The target was a VapC family toxin from a type II toxin-antitoxin system of Candidatus Methanoperedenaceae. The site spanned helices bearing exposed hydrophobic side chains, along with neighbouring loops and strands rich in charged residues.

Target sequence: MTESKKPGSKIILDTCVLLEYFLNSKKADEVEKLLNKIVSGELEGHISSSTITEITTIFIRENAENKIPEVLDFLKNSFLIIDTTPEIAFLAGTIKAKYQTREKGLSHVDAVICASAILFDCTIVTYDSEFDRVSEVIIKRPQNIK

The binder was an antibody Fv, which started as: VH: QVQLKQSDAELVKPGASVKISCKASGYTLKPNVIHWVKQKPEQGLDWIGYIQVKEGEAKYNEKFKDKVTLTADKSSSTASMHLNSLTSEDSAVYFCKRIFNRSSYWGQGTTLTVSS VL: DILMTQSHKFMSTSVGDRVSITCKASQDVYTRVAWYQQKPGRSPKVLIYSASYRATGVPDRFTGSGSGTDFTLTISNVQSEDLTDYFCQQFNDLPFTFGVGTKLELK

Predicted complex (target, then binder):
């Protein structure tokens, strides 16, 4: 814990968390409670710019392209969007290589989220258990965010 | 385009109660949390609390807990602030707002005057 | 409750000057501070969020700095429309308290 950072108040959301909300899955109400804490100002929310790529792709595939401007406006106003700089890209590659096994590996975007979390001192919020292996980051499930 | 529209100015007598409303428009997919702020002339701004419009859950500044009740109507996207047992100290401009990182949506303000 | 102190209720300046408005928190609020501008009879407008990020549409002459307990809003090349009220607010803990404000006046 650094002297200048409030533990757990800075979070970065994995794309899967946002998709549960936007696609109105059975977990949507749980994610909405988390989003309310971000929009209320109680939490400082972050997303990777790669999350915008993933959400845009899914919305087009689900024939919901007409909703993309509204969703992007929400994301842009509610989150700090972390770009994949060369520094983040390098660290992401290091993490991806370190935790790659024959049977398991982090996706490119998951590695970028990990690198972003390290450099911005964020807790990663995700449903994906693959993040639990990465010892450099703190992981929480949406339901466990106070 | 997001808009927060507040109810009209009120002139009321001490001891009465009043309801100030705030209607949000332009949202369909987003969480809607409405904050309330009090501004007295020359005294700055006081954060009153917020309400989650869909869930109806509210949080209050302890300073206002016995004075203010926040409610919401999900179907009309309207948040309301109820002030009870009014005194001259309650005369102020009251704002509703959404808080977020990059831009600000404030209602136009509702002036409450408590006068005998 | 976290107290946000703006030590100068009034500050005098001239058009074209550089002015710095300060805000001090009674405890560590990290970077969870916003700055607002308010013109008479109007709603406040956010200028700076998270201590140093300019809000959409805010001119480059407004900059925010600081972390921990000491925060500064700097206005370079002051314009006549900048001669109004400025407030800080913390978002570290509920209640999200404001400073009492600083009024920037023509010298």
């Amino acid at each position: 814990m650094t002297e200048s950072k409030k533990p757990g108040s800075k979070i970065i959301l994995d794309t899967c968390v946002l998709l549960e909300y936007f696609l109105n899955s059975k977990k949507a109400d749980e994610v909405e409670k988390l989003l309310n804490k971000i929009v209320s100002g109680e939490l400082e929310g972050h997303i990777s710019s790669s999350t915008i790529t993933e959400i845009t792709t899914i919305f087009i595939r689900e024939n919901a392209e007409n909703k993309i401007p509204e969703v992007l406006d929400f994301l842009k106003n509610s989150f700090l969007i972390i770009d994949t700089t060369p520094e983040i890209a390098f660290l992401a590659g290091t993490i991806k290589a370190k935790y790659q096994t024959r049977e398991k590996g982090l996706s490119h975007v998951d590695a970028v989220i990990c690198a972003s979390a390290i450099l911005f001192d964020c807790t990663i919020v995700t449903y994906d258990s693959e993040f639990d292996r990465v010892s450099e980051v703190i992981i929480k499930r949406p339901q466990n965010i106070k | 385009q997001v808009q927060l529209k507040q109810s009209d100015a009120e002139l009321v007598k001490p001891g009465a109660s009043v309801k100030i409303s705030c209607k949000a428009s332009g949202y369909t997919l987003k969480p809607n949390v409405i904050h309330w702020v009090k501004q007295k002339p020359e005294q700055g701004l006081d954060w009153i609390g917020y309400i989650q419009v869909k869930e109806g859950e509210a949080k209050y500044n302890e300073k206002f807990k016995d004075k203010v009740t926040l409610t919401a109507d999900k179907s009309s996207s309207t948040a309301s602030m109820h002030l009870n047992s009014l005194t001259s100290e309650d005369s102020a401009v009251y704002f509703c707002k959404r808080i977020f990182n990059r831009s600000s949506y404030w209602g136009q303000g509702t002036t409450l005057t408590v006068s005998s | 409750d976290i107290l946000m102190t703006q030590s100068h209720k009034f500050m005098s300046t001239s058009v074209g000057d550089r002015v710095s408005i300060t805000c001090k928190a009674s405890q560590d609020v990290y970077t969870r501070v916003a700055w607002y501008q308010q013109k008479p009879g109007r709603s406040p407008k956010v200028l700076i969020y998270s201590a140093s990020y300019r809000a959409t549409g805010v001119p480059d002459r407004f900059t925010g700095s600081g972390s921990g307990t000491d925060f500064t809003l700097t206005i370079s090349n002051v314009q006549s429309e900048d001669l109004t009220d400025y407030f800080c607010q913390q978002f570290n803990d509920l209640p999200f308290t404001f400073g009492v404000g600083t009024k920037l006046e023509l010298k």

Nothing was tested at the bench, so all structures and binding outcomes here are computed predictions. Numbering is sequential along each chain. Each round made replacements in the template, meaning the best design so far.

## Round 1: Positions in three loops

Heavy-chain Y50->W / heavy-chain F100->E / light-chain L94->Y reduced predicted binding. Tryptophan still rested against target S40 but lacked the tyrosine hydroxyl that had hydrogen-bonded to target E42. The new light-chain tyrosine bonded to E42 instead, yet heavy-chain K59 lost its salt bridge there, perhaps a poor exchange. Heavy-chain E100 kept the contact with target N77. The starting design remained the template.

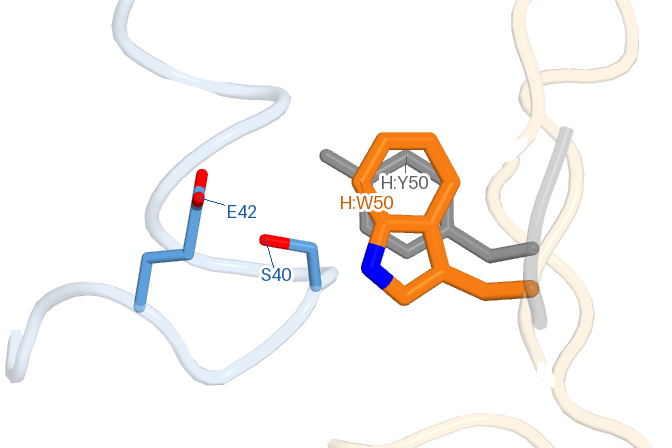
Heavy-chain Y50->W, with the old side chain gray, the new one orange, and target S40 and E42 blue. Dashes in these pictures mark polar contacts in a single prediction; some don't hold up in repeat predictions, and the text doesn't count them.

## Round 2: CDR-H3 and CDR-L1

With heavy-chain R102->L / light-chain Y30->I / light-chain T31->S, the design was predicted to bind far worse, and no reliable complex emerged. Light-chain Y30 had lain along target S4, K5 and K6, while the other two residues only grazed the target. None could be blamed individually.

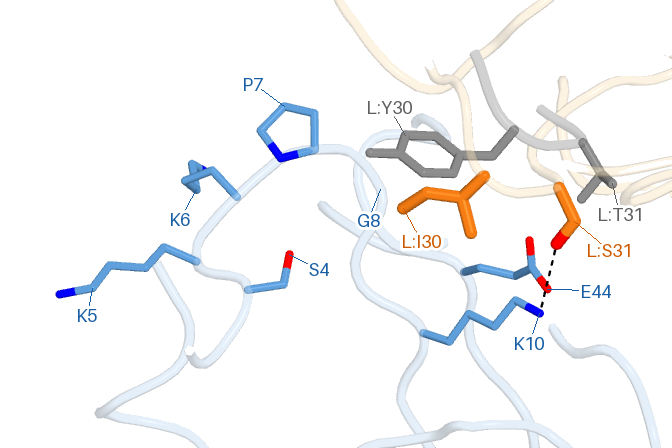
Light-chain Y30->I / T31->S beside target S4, K5, K6, K10 and E44.

## Round 3: Heavy-chain 33

Heavy-chain V33->F sharply reduced predicted binding. Valine had fitted against target V39 and S40, whereas the variant could not be placed with confidence. The position probably lacked room for an aromatic ring.

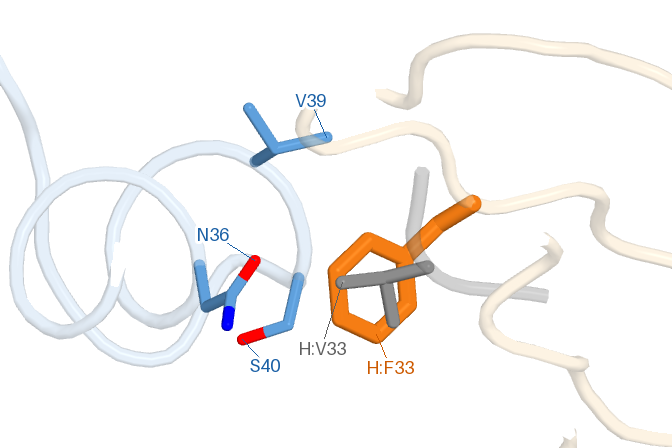
Heavy-chain V33->F near target N36, V39 and S40.

## Round 4: Heavy-chain 52

Heavy-chain Q52->E left predicted binding essentially unchanged. Glutamate, similar in shape to glutamine, kept the contact with target N36, although heavy-chain E55 lost its hydrogen bond to that residue. The template kept glutamine.

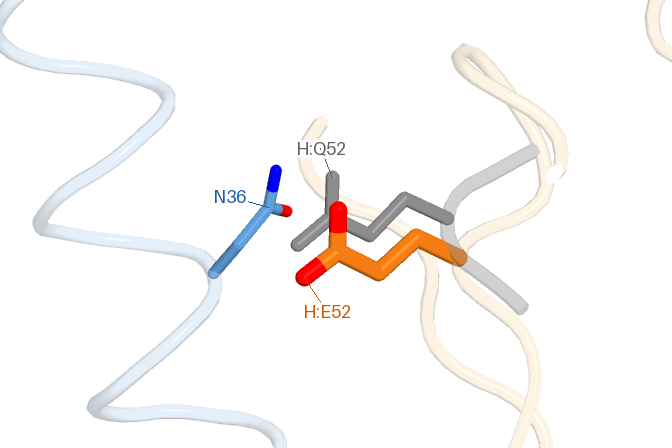
Heavy-chain Q52->E beside target N36.

## Round 5: Neighbours in CDR-H1

Predicted binding was about the same after heavy-chain K30->I / P31->I. The lysine had hardly engaged the target, and I30 now leaned on target E70 and F74. Position 31 gained target E32 and V39 but gave up F74. The added hydrophobic contact brought no evident benefit, and neither replacement was kept.

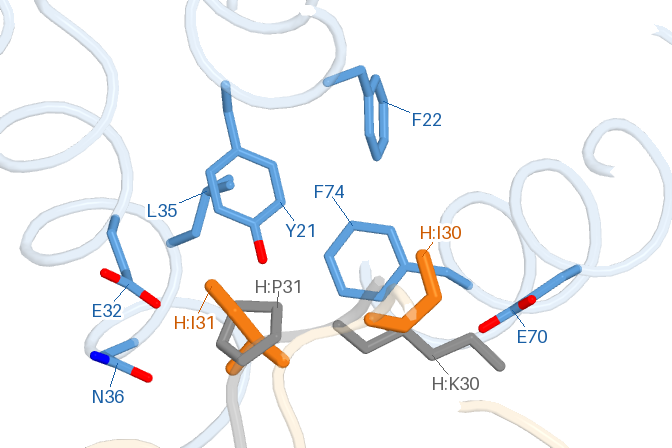
Heavy-chain K30->I / P31->I among target Y21, E32, L35, E70 and F74.

## Round 6: Light-chain 32 and 50

Light-chain R32->N / S50->L was predicted to bind much worse, with no dependable binding geometry. Arginine had formed a salt bridge with target E44 and hydrogen bonds to the backbone of target G41 and E42, while serine had also bonded to E44. A short, neutral asparagine and a nonpolar leucine probably could not sustain this network.

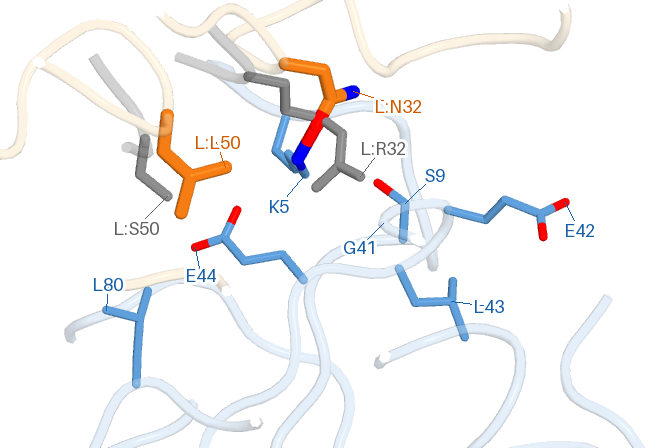
Light-chain R32->N / S50->L with target G41, E42, E44 and L80.

## Round 7: Heavy-chain 101

Heavy-chain N101->P improved predicted binding and entered the template. Asparagine had hydrogen-bonded to the backbone of target N77 and S78. Proline, which cannot donate such bonds, settled against target S78, F79 and L80 instead. Its nonpolar ring, and perhaps a stiffer loop, apparently outweighed the lost bonds.

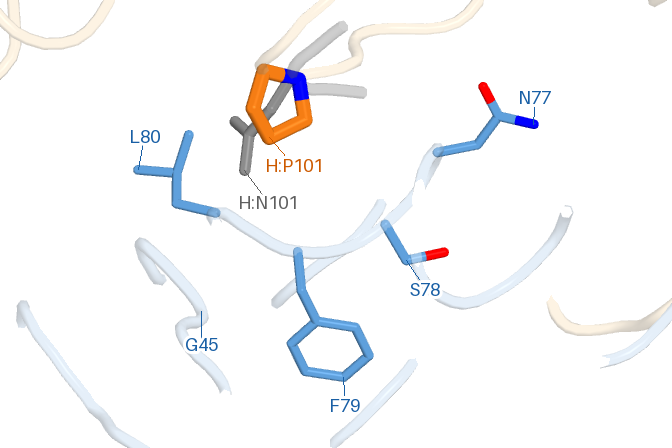
Heavy-chain N101->P beside target N77, S78, F79 and L80.

## Round 8: Two asparagines

Predicted binding fell steeply with heavy-chain Q52->N / light-chain R32->N, and the complex could not be reliably modelled. Glutamine had touched target N36, and arginine had held target G41 and E44. Both side chains were shortened, and the resemblance to round 6 cast suspicion on losing the arginine without isolating it.

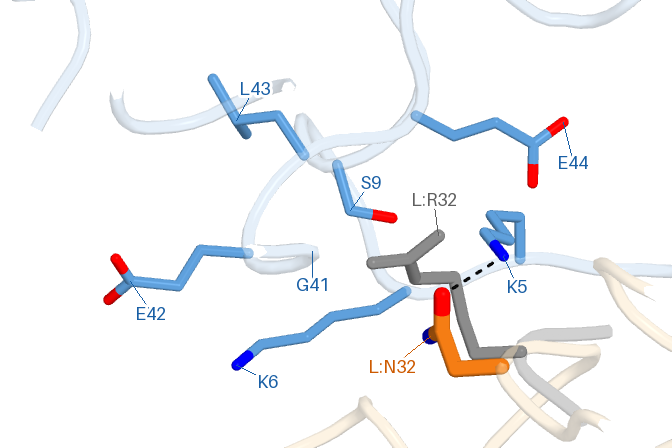
Light-chain R32->N near target G41, E42 and E44.

## Round 9: CDR-H1 and CDR-L1

Heavy-chain L29->F / heavy-chain P31->L / light-chain Y30->S was predicted to bind better, and all three were carried forward. Heavy-chain L29 had contacted only target E70, but phenylalanine also reached target Y21, F22 and F74. Heavy-chain L31 kept target L35, V39 and F74, trading N36 for E32.

Light-chain S30 relinquished the tyrosine's contacts with target S4 through K6, while neighbouring T31 gained a hydrogen bond to target K10. Fuller coverage of the aromatic patch was a plausible reason for the gain, though the credit belonged to the set.

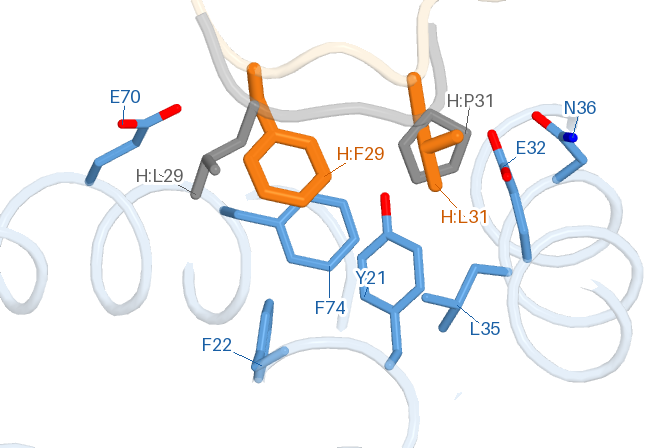
Heavy-chain L29->F / P31->L among target Y21, F22, L35, E70 and F74.

## Round 10: Branched side chains

Heavy-chain L31->I / heavy-chain R102->T / light-chain S50->T greatly reduced predicted binding. Isoleucine kept leucine's contacts and added target Y21. Heavy-chain R102 had by now bonded to the backbone of target K76 and F79, and threonine retained only K76. Light-chain T50 touched target L80 but lost serine's hydrogen bond to target E44. The polar losses may have outweighed the new contacts.

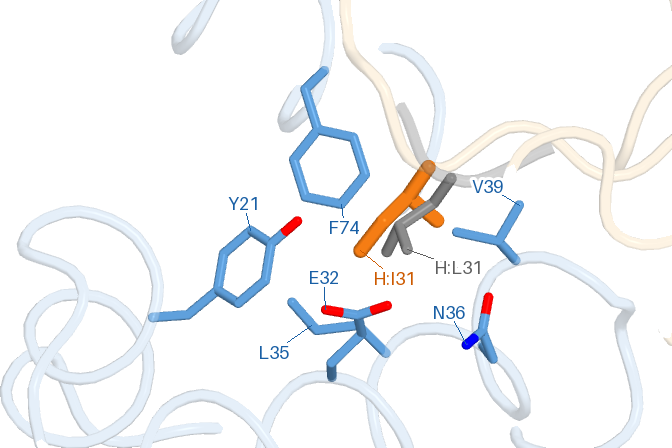
Heavy-chain L31->I with target Y21, E32, L35, V39 and F74.

## Round 11: Light-chain 32 and 94

The light-chain R32->K / L94->F variant was predicted to bind far worse. Phenylalanine touched target E42 as leucine had. Lysine preserved the charge but lay against target G8, abandoning the salt bridge to E44 and the bond to G41. This suggested that arginine's reach and branched tip mattered, although some packing on target E42 and L80 also disappeared elsewhere.

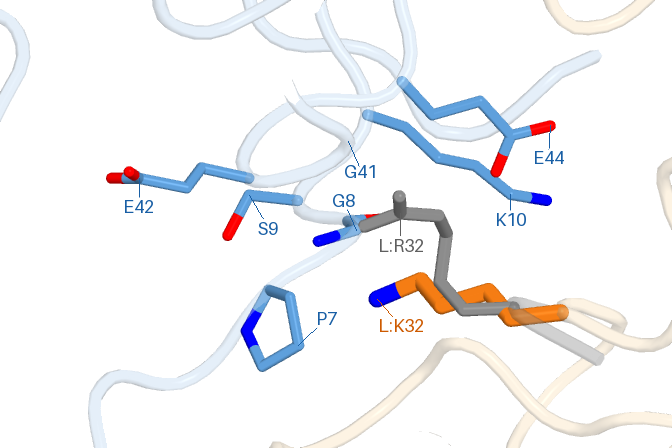
Light-chain R32->K near target G8, G41, E42 and E44.

## Round 12: Light-chain 92

Light-chain N92->H made little difference to predicted binding and was not adopted. Asparagine had only brushed target S9, and histidine scarcely reached target K6, so little was lost or gained.

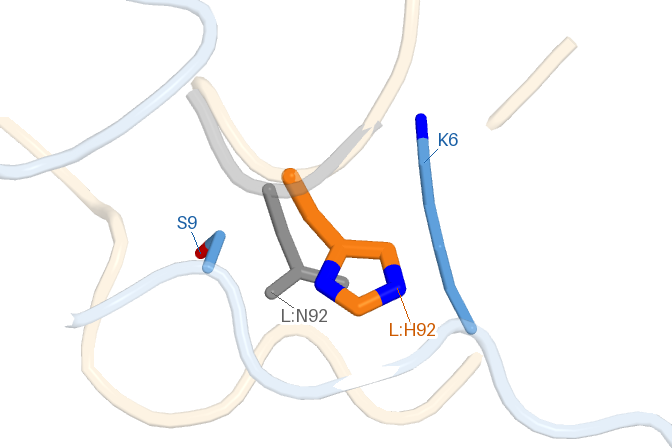
Light-chain N92->H beside target K6 and S9.

## Round 13: Position 30 in both chains

Predicted binding held about steady with heavy-chain K30->F / light-chain S30->E. Phenylalanine exchanged lysine's contact with target Y21 for F22, E70, V71 and F74, and glutamate hydrogen-bonded to target S9. However, heavy-chain F29 lost target Y21, F22 and E70, suggesting that the adjacent rings competed for one surface. The template stayed as it was.

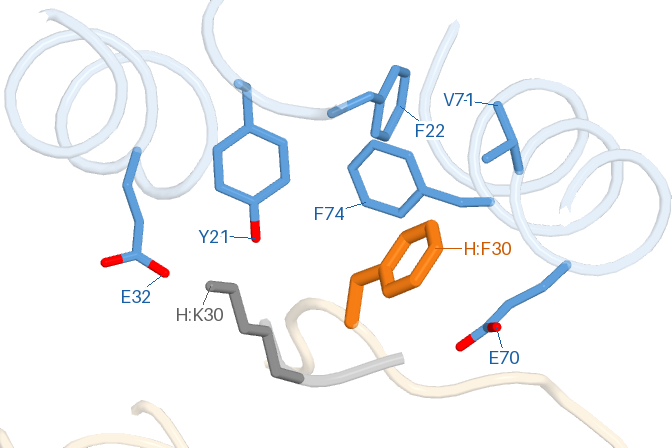
Heavy-chain K30->F among target Y21, F22, E70, V71 and F74.

## Round 14: CDR-H1, CDR-H3 and CDR-L3

After heavy-chain L31->Y / heavy-chain R102->K / light-chain F96->H, predicted binding was much reduced. Leucine had covered target L35, V39 and F74, arginine had bonded to the target backbone, and phenylalanine had rested on target G41 and E42. Crowding by tyrosine was one possibility, but without a trustworthy structure the cause remained open.

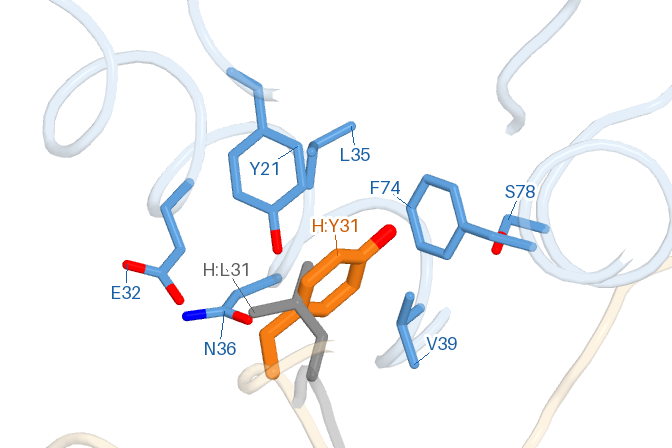
Heavy-chain L31->Y near target Y21, L35, V39 and F74.

## Round 15: Both CDR3 loops

Heavy-chain F100->S / light-chain N92->E improved predicted binding, and the pair joined the template. Where phenylalanine had simply leaned on target N77, serine hydrogen-bonded to its backbone, and heavy-chain Y105 gained a bond to N77 too. Glutamate formed a salt bridge with target K6, which neither asparagine nor histidine had offered. Either replacement, or both, could have supplied the gain.

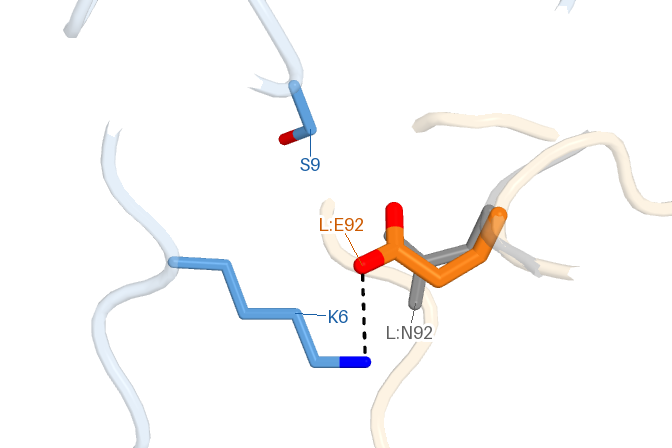
Light-chain N92->E with target K6 and S9.

## Round 16: Heavy-chain 30

With heavy-chain K30->S, predicted binding was effectively unchanged. Packing against target Y21 gave way to a hydrogen bond with it, apparently an even trade, and the template retained lysine.

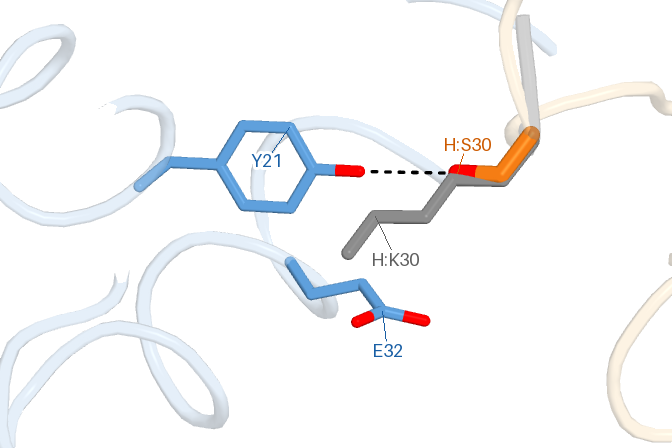
Heavy-chain K30->S beside target Y21 and E32.

## What the predictions favored

The best design came from round 15 and was predicted to bind far better than the start. It carried heavy-chain L29->F / P31->L / F100->S / N101->P and light-chain Y30->S / N92->E.

Final sequence: VH: QVQLKQSDAELVKPGASVKISCKASGYTFKLNVIHWVKQKPEQGLDWIGYIQVKEGEAKYNEKFKDKVTLTADKSSSTASMHLNSLTSEDSAVYFCKRISPRSSYWGQGTTLTVSS VL: DILMTQSHKFMSTSVGDRVSITCKASQDVSTRVAWYQQKPGRSPKVLIYSASYRATGVPDRFTGSGSGTDFTLTISNVQSEDLTDYFCQQFEDLPFTFGVGTKLELK

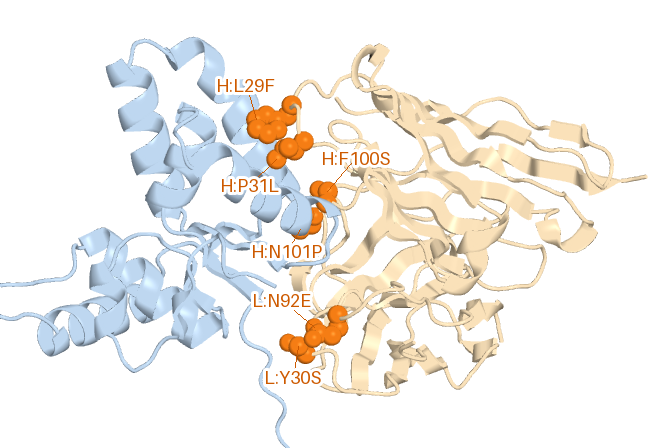
The whole final complex, with the target pale blue, the binder pale orange and side chains that differ from the start as orange spheres.

The predictions favored well-fitted hydrophobic side chains on the heavy chain: F29 and L31 over target Y21, F22, L35 and F74, a small V33 against target V39 and S40, and P101 against target S78 and L80. Only the proline's benefit was shown by a lone replacement. Heavy-chain position 30 tolerated varied chemistry.

Around this packing, they favored precisely placed polar partners: light-chain R32 and S50 for target E44, heavy-chain Y50 and K59 for target E42, heavy-chain S100 for target N77, and an acidic light-chain 92 for target K6. They argued against a bulky ring at heavy-chain 33 and offered no reward for a second ring beside heavy-chain F29. Every variant that replaced light-chain R32 or heavy-chain R102 was predicted to bind far worse, always alongside other replacements, so the cautious reading was to keep both arginines.